The target is a bacterial methyltransferase with this sequence: MTKAEIILWSKLKGKQLNGLKFRRQYGINNYVVDFYCPELRLAIEVDGDVHSYNSRINYDKQRQRDIEALGIKVLRYTNNDVIKNLEGVLNDIITTTSHSPPSQGGDKRKGK

The starting nanobody, numbered sequentially rather than by an antibody scheme, is: QVQLQESGGGLVQAGGSLRLSCAASGRTFSSYRMGWFRQAPGKEREFVTAINGTGSFTNYADSVKGRFTISRDNAKNTAYLQMNSLKPEDTAVYYCAGSTGYYYHSPEFYDYWGQGTQVTVSS

Folding the sequences together gives this model.
């Protein structure tokens, strides 16, 4: 694991992020994603930010399309995003995927 | 189905400032990730900055960090790029881009593009 992956995992492991279970190095068909949350059907990738990406762009697009075709969302961050803005990355994960709360219709205890 | 229109470009002396706006038409602007890219003549389009739908996450290319600030006003369906301490190297056509996806660094993952606005920084 890269430094950025270690840092992000330290905040995802043990259901630390909103009680969600994340798994590392998770297999999806023929691909392995850095982190995966089954409950949200969410894959998270932490990419290197200095590689020659021209020859990899087509592969990365096809890989992402294949994963998304299974109904899985893909969030992608650079190493620098994680290292230099970890709180922003965690907030983005929460904001992007907390859109469908468990329905608690009729529970209005707060106003009582 | 989103249309994007940039404004605010122009000619400015080095050390100066400009504020670019990206007005979006269509529904659900707050669900779009927005990015700014730029392209100088003869060069590839390069990433400048991006912001998520709520504004809680931003990132910047190293070459502009500390000088440029992305923001958005979801009530006005508009994203902004405040550019300070401009350098001749910042001269380019600036494009705003939007995506419903969750990746913001590479232009090929953005679905919607404006026509661009020219920023020219004279020495």
């Amino acid at each position: 694991m890269t430094k950025a992956e270690i840092i992000l995992w330290s905040k995802l492991k043990g259901k630390q992020l909103n009680g969600l279970k994340f798994r590392r190095q998770y297999g999806i068909n023929n691909y392995v994603v850095d982190f995966y949350c089954p409950e949200l059907r969410l894959a998270i990738e932490v990419d290197g930010d200095v590689h020659s990406y021209n020859s990899r762009i087509n592969y990365d697009k096809q890989r992402q399309r294949d994963i998304e075709a299974l109904g899985i969302k893909v969030l992608r961050y650079t190493n620098n995003d994680v290292i230099k803005n970890l709180e922003g990355v965690l907030n983005d994960i929460i904001t992007t995927t907390s859109h469908s709360p468990p329905s608690q219709g009729g529970d209005k205890r707060k106003g009582k | 189905q989103v249309q994007l229109q940039e404004s605010g470009g122009g000619l400015v002396q080095a050390g100066g400032s400009l504020r670019l706006s990206c007005a979006a038409s269509g529904r659900t602007f707050s669900s779009y990730r927005m990015g700014w890219f730029r392209q100088a003549p003869g060069k590839e389009r390069e990433f400048v900055t991006a912001i998520n739908g709520t504004g809680s996450f931003t990132n910047y290319a190293d070459s502009v960090k500390g000088r440029f600030t992305i923001s958005r006003d979801n009530a006005k369906n508009t994203a902004y790029l405040q550019m300070n301490s401009l350098k001749p190297e910042d001269t380019a056509v600036y494009y705003c881009a939007g995506s419903t996806g969750y990746y913001y660094h590479s232009p090929e993952f953005y679905d919607y593009w404006g026509q661009g606005t020219q920023v020219t920084v004279s020495s």

All structures and effects on binding described here are computed predictions, not measurements.

What does T54Q do in the binder's CDR2, where Thr54 rests against target Thr95? Predicted binding is essentially unchanged, and the starting design remains the parent sequence. Gln54 keeps the Thr95 contact and adds a hydrogen bond to target His99. That bond may gain little over the bonds both groups could make with water.

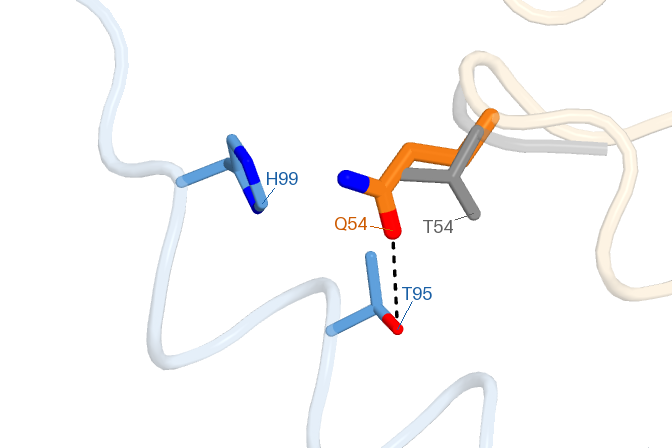
T54Q is shown with the old side chain in gray, the new one in orange, and target Thr95 and His99 in blue. Throughout, dashed lines are the polar contacts of just the one model drawn; the description keeps to bonds found in a majority of the models.

Binder Asn59, also in CDR2, hydrogen-bonds to target Asp81, so what follows from shortening it with N59S? The mutation is predicted to stabilize the complex and joins the parent sequence. Ser59 bonds to the same aspartate, while binder Tyr104 loses contact with target Tyr77. The contacts do not explain the gain, though serine may make the bond with less side-chain motion to restrain.

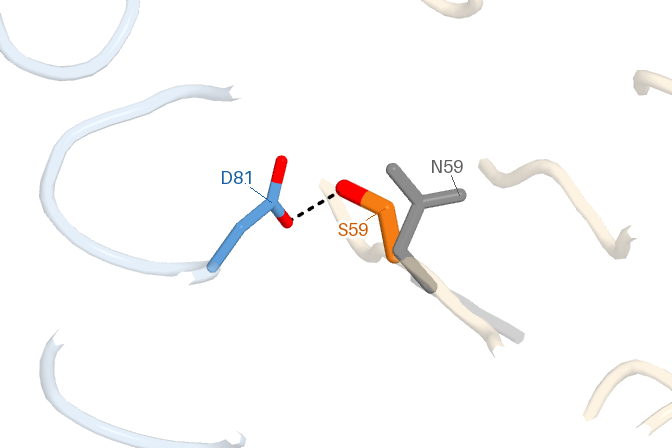
N59S is shown beside target Asp81.

How does T54E+T58I fare, given that binder Thr54 now only grazes target Thr95 and binder Thr58 bonds through its backbone to target Asn85? Predicted binding stays about the same, and neither mutation is kept. Glu54 settles against Thr95, and Ile58 preserves the Asn85 bond, as a main-chain interaction need not depend on the side chain.

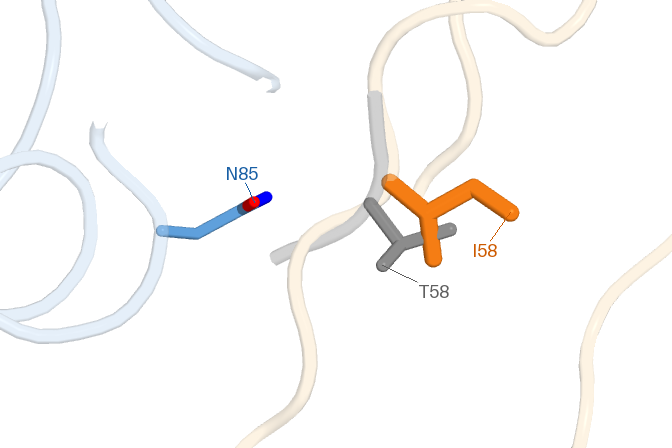
T58I is shown beside target Asn85.

What happens with S106V, at a CDR3 serine that has no consistent contact with the target? Predicted binding is improved, and this mutant becomes the parent sequence. Val106 lies against target Tyr53. A small nonpolar side chain suits an aromatic neighbor, which may account for the gain.

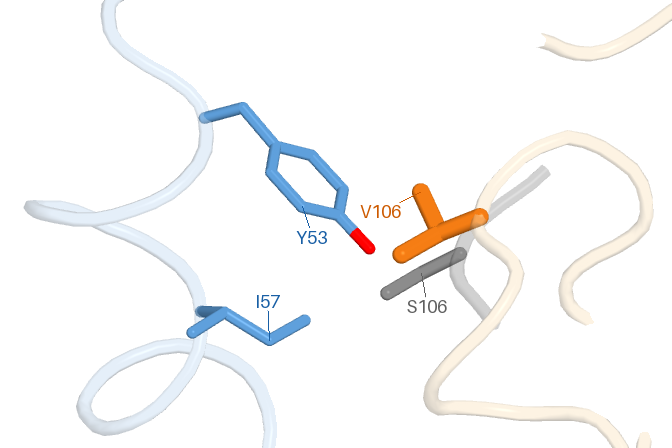
S106V appears with target Tyr53 and Ile57.

Ser31 in CDR1 also lacks a regular partner on the target, so what does S31M bring? It leaves predicted binding about where it was and is set aside. Met31 finds no lasting contact either. Elsewhere, binder Asn52 moves against target Asp92, while binder Tyr102 and Val106 part from target Thr96 and Tyr53, respectively. The valine's contact may therefore be dispensable.

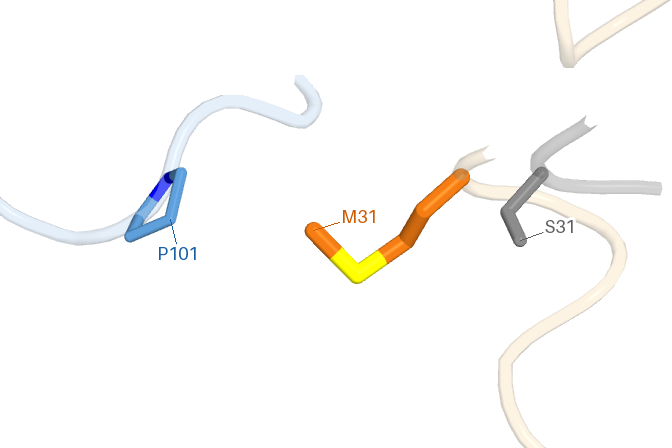
S31M is shown with target Pro101.

Phe57 in CDR2 nestles among target Tyr77, Asp81, Gly88, Val89 and Asp92, so what comes of adding a hydroxyl with F57Y? Predicted binding is reduced, and phenylalanine stays. Tyr57 keeps those neighbors and hydrogen-bonds to Asp81, but binder Tyr103 loses its bond to target Arg76. Partly burying a hydroxyl may cost more here than its new bond repays.

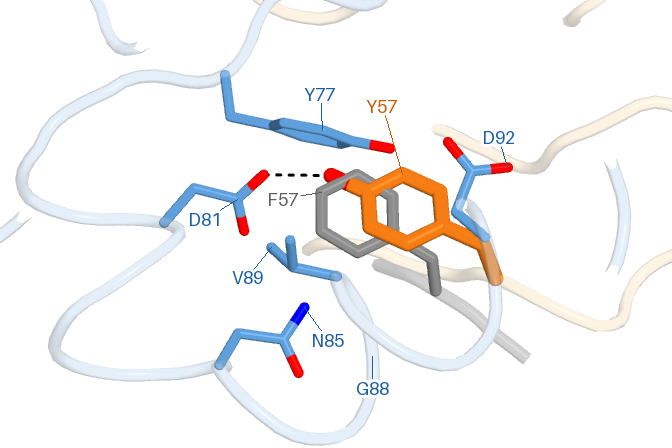
F57Y is shown among target Tyr77, Asp81, Asn85, Gly88, Val89 and Asp92.

What is the effect of R33K+S59T+Y104S? In the parent sequence, Arg33 of CDR1 brushes target Asp92 and Thr96, Ser59 bonds to target Asp81, and Tyr104 of CDR3 leans on Asp92 and hydrogen-bonds to it. The combination is predicted to destabilize the complex greatly and is dropped. The mutant cannot be placed reliably on the target, so its contacts are unknown. Removing the Tyr104 ring is a plausible cause, but the mutations cannot be judged separately.

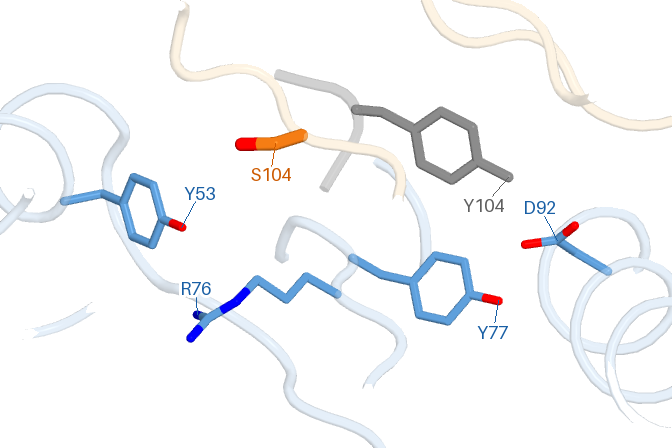
Y104S appears with target Tyr53, Arg76, Tyr77 and Asp92.

What does removing a hydroxyl with Y102F do? Tyr102 in CDR3 lies against target Lys73, Leu75 and Thr96, and its backbone bonds to that of target Arg76. Predicted binding is about unchanged, so the parent sequence keeps tyrosine. Phe102 retains the backbone bond and the Leu75 and Thr96 contacts, trading Lys73 for target Val74. The ring and main chain seem to do the work in this pose.

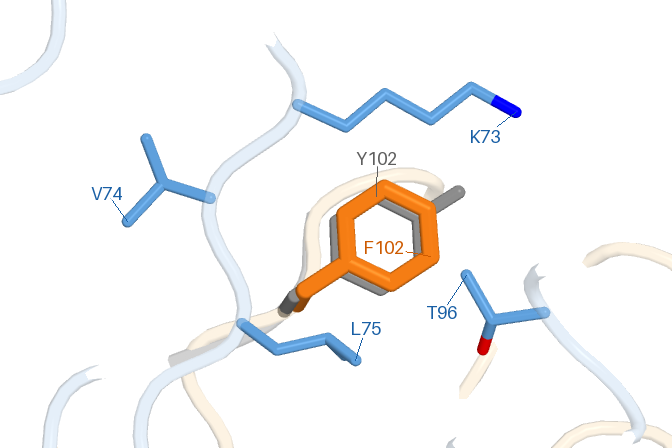
Y102F is shown with target Lys73, Val74, Leu75 and Thr96.

And what of S59Q+Y102N, which replaces both that ring and the serine bonded to target Asp81? Predicted binding is sharply reduced, and the parent sequence stands. Gln59 bonds to Asp81 and rests against it, while Asn102 touches target Leu75 and bonds to the Arg76 backbone but misses Lys73 and Thr96. Binder Thr58, Asp62 and Val106 lose their respective links to target Asn85, Asn80 and Tyr53. A small polar amide probably covers this surface poorly, although the longer residue at 59 may share the blame.

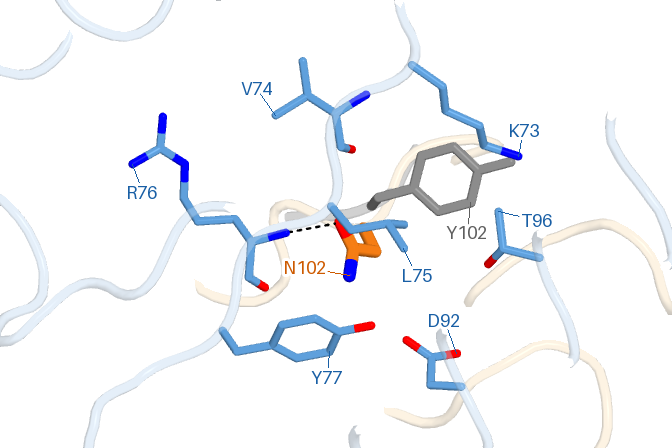
Y102N is shown with target Lys73 through Tyr77, Asp92 and Thr96.

How does the complex respond to S56V+T100R+H105Y? Ser56 in CDR2 skims target Gly88, Asn91 and Thr95. In CDR3, Thr100 has no stable contact, and His105 rests on target Thr78 and bonds to target Asp81. Predicted binding is improved, and all three mutations enter the parent sequence.

Val56 sits against Asn91, Arg100 finds no steady partner, and Tyr105 adds target Tyr77 to the histidine's contacts. Binder Asn52 and Thr54 gain hydrogen bonds to Asn91, and Asn52 closes against target Asp92. Meanwhile, binder Asp62 loses its bond to target Asn80, as do Tyr102 and Tyr103 to target Arg76. A closer fit along the helix bearing Asn91 may outweigh these losses, but no single mutation can be credited.

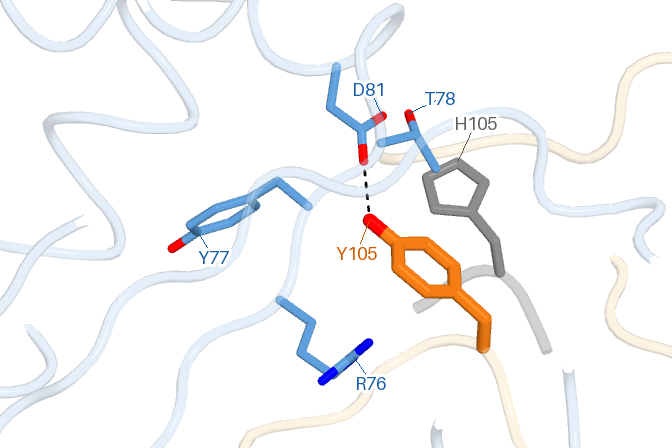
H105Y appears with target Arg76, Tyr77, Thr78 and Asp81.

Gly101 in CDR3 makes no persistent contact with the target, so what happens when G101T gives it a side chain? The mutation is predicted to destabilize the complex strongly and is not adopted. Thr101 only just reaches target Gln64. Binder Tyr103 loses contact with that glutamine, Tyr102 leaves target Lys73, and Asn52 loses its bond to target Asn91. With these neighbors and in this pose, the loop may have trouble accommodating a branched residue.

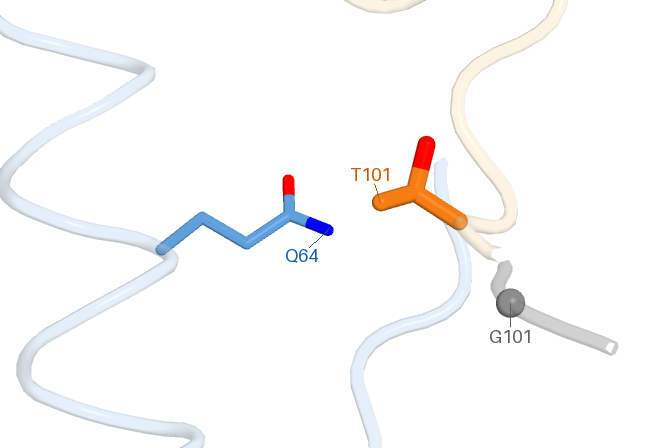
G101T is shown beside target Gln64.

What if F57I puts an aliphatic side chain where the binder's ring meets target Tyr77, Asp81, Gly88, Val89 and Asp92? Predicted binding is greatly reduced, and Phe57 is retained. No dependable arrangement of the complex emerges, so new contacts cannot be read. Together with F57Y, this suggests that the site prefers a flat, nonpolar ring, which can lie close over a helix at a glycine.

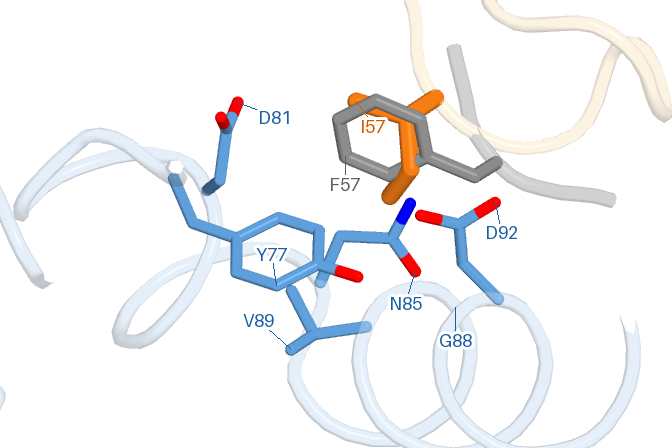
F57I is shown with target Tyr77, Asp81, Asn85, Gly88, Val89 and Asp92.

Where does T54A+T58S+G101T lead? Binder Thr54 now bonds to target Asn91 and touches Thr95, the Thr58 backbone bonds to target Asn85, and Gly101 has no regular partner. This mutant shows a large reduction in predicted binding and is discarded.

Ala54 keeps only Thr95, Ser58 scarcely meets Asn85, and Thr101 grazes target Gln64 and Glu68. Binder Asn52 and Val56 let go of Asn91, and Arg33 loses its bond to target Thr96. New contacts from binder Val56, Glu108 and Phe109 to target Thr95, Ile57 and Asp60, respectively, evidently do not compensate. G101T alone could explain the result, so the cost of the other mutations is uncertain.

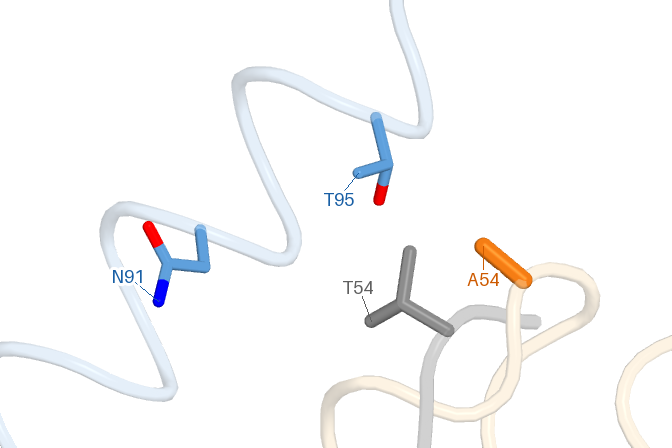
T54A appears with target Asn91 and Thr95.

Binder Tyr105 lies against target Tyr77 and Thr78 and bonds to Asp81, so how does Y105A turn out? Predicted binding is much reduced, and the tyrosine stays. Ala105 makes no lasting contact. Binder Tyr104 shifts onto Tyr77 and Thr78, but Arg33, Asn52 and Tyr103 lose their respective links to target Thr96, Asn91 and Asp60. The large side chain probably both supplies contact and holds its neighbors in place.

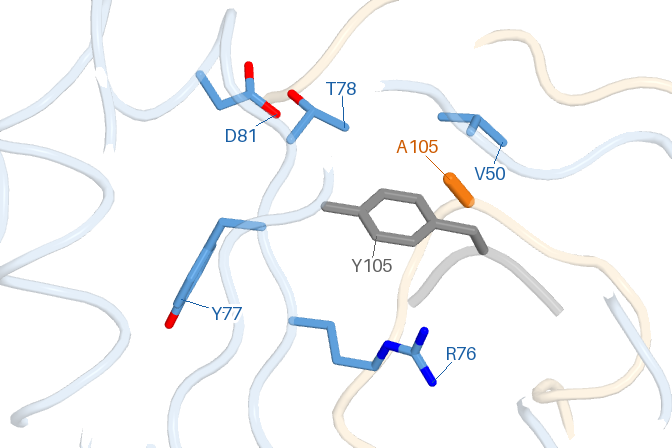
Y105A is shown with target Val50, Arg76, Tyr77, Thr78 and Asp81.

What does N52G do in CDR2, where Asn52 hydrogen-bonds to target Asn91 and Asp92 and sits against the latter? It is predicted to destabilize the complex severely, so the parent sequence is left as it is. Gly52 hardly reaches Asp92, binder Tyr104 gives up Asp92 for a bond to target Asp81, and Arg33 loses its bond to target Thr96. An amide can both donate and accept hydrogen bonds, which likely helps organize this polar patch.

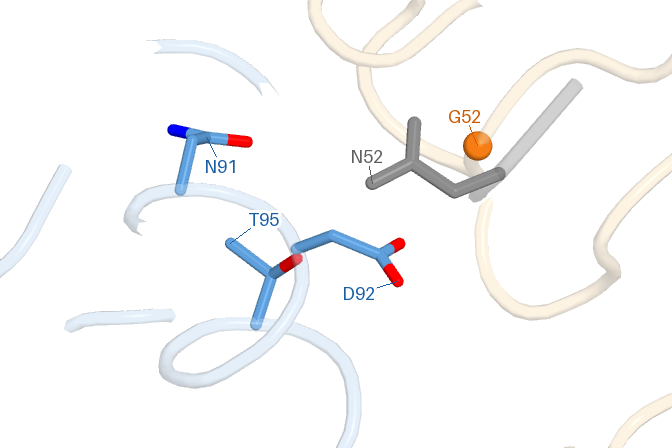
N52G is shown with target Asn91, Asp92 and Thr95.

How does T54L fare, replacing the binder threonine that bonds to target Asn91 and touches Thr95? Predicted binding is strongly reduced, and the mutation is not kept. Leu54 still meets Thr95, but its side chain cannot hydrogen-bond, and binder Asn52 also loses its bond to Asn91. Glutamine and glutamate were tolerated before Thr54 had engaged Asn91, so the position may have become more demanding once that network formed.

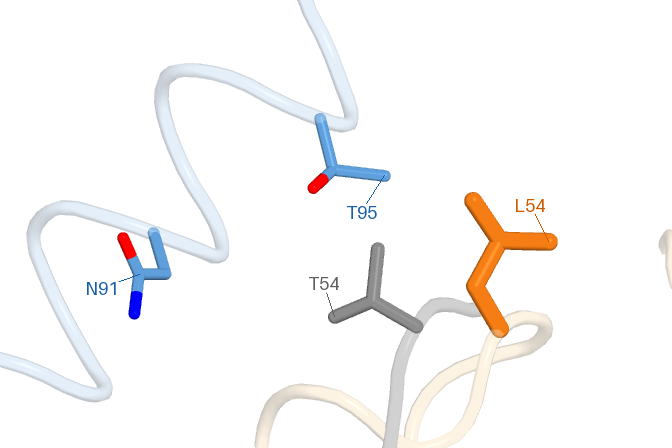
T54L appears beside target Asn91 and Thr95.

What results from R33F+G101T, when binder Arg33 forms a salt bridge with target Asp92 and a hydrogen bond to Thr96, and Gly101 has no consistent contact? The pair is predicted to stabilize the complex, and both mutations are carried forward.

The binder shifts on the target, with Phe33 making no steady contact and Thr101 just brushing target Gln64. Framework Asp62 gains a hydrogen bond to target Asn80 and a salt bridge with Lys84, and binder Tyr102 settles against target Arg76. Binder Asn52 and Thr54 give up their bonds to Asn91, and Asn52 sits less snugly on Asp92. Since G101T alone was harmful, replacing Arg33 may permit a pose that accommodates threonine. R33F was not tried alone, so whether Thr101 helps is unknown.

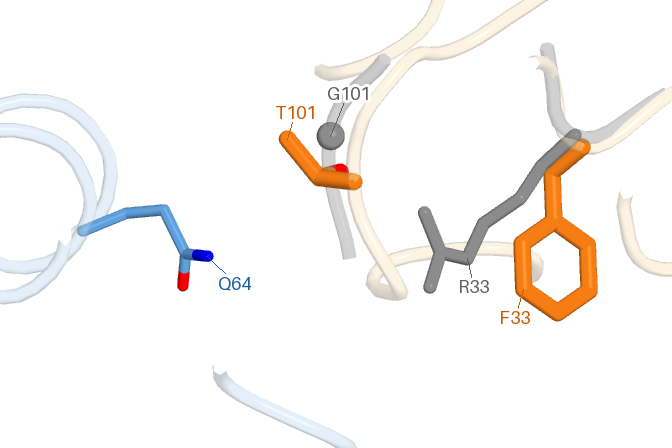
R33F+G101T is shown with target Gln64, with the old binder laid onto the new pose.

The best design overall carries R33F+S56V+N59S+T100R+G101T+H105Y+S106V. Its predicted binding is greatly improved over the start, and its interface is modelled with confidence. Its sequence is: QVQLQESGGGLVQAGGSLRLSCAASGRTFSSYFMGWFRQAPGKEREFVTAINGTGVFTSYADSVKGRFTISRDNAKNTAYLQMNSLKPEDTAVYYCAGSRTYYYYVPEFYDYWGQGTQVTVSS

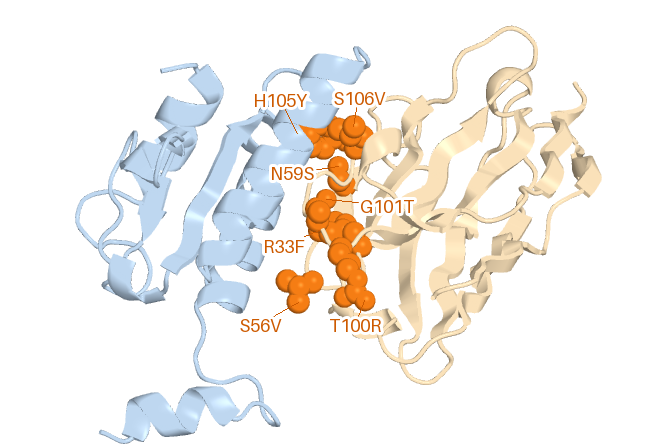
The whole final complex is shown with the target in pale blue, the binder in pale orange and the side chains that differ from the start as orange spheres.

For this target, the predictions favor aromatic side chains bordered by short polar ones. In CDR2, they favor phenylalanine at 57, set among target Tyr77, Asp81, Gly88, Val89 and Asp92. Around it, binder Asn52 bonds to Asp92, Ser59 to Asp81 and the backbone at 58 to target Asn85, while Val56 rests on target Thr95. Acidic Asp62 extends this edge to target Asn80 and Lys84.

In CDR3, the modelled interface rests on a run of rings. Tyr102 covers target Leu75 through Tyr77 and bonds to Asp92, although phenylalanine served about as well in an earlier pose. Tyr103 meets target Gln64 and Arg76, Tyr104 meets target Tyr77, Thr78 and Asp81, and Tyr105 reaches target Asp47, Val50, Arg76 and Thr78. Binder Glu108 and Phe109 lie along the target helix bearing Ile57, Asp60 and Lys61. Valine is favored over serine at 106, though its contact does not persist in the final complex.

The predictions argue against tyrosine or isoleucine at binder position 57, glycine at 52, alanine at 105 and, less certainly, small polar residues at 102 or 104. Other warnings appear to depend on the pose: leucine at 54 is disfavored where threonine bonds to target Asn91, and threonine at 101 is disfavored with Arg33 yet belongs to the best design alongside Phe33.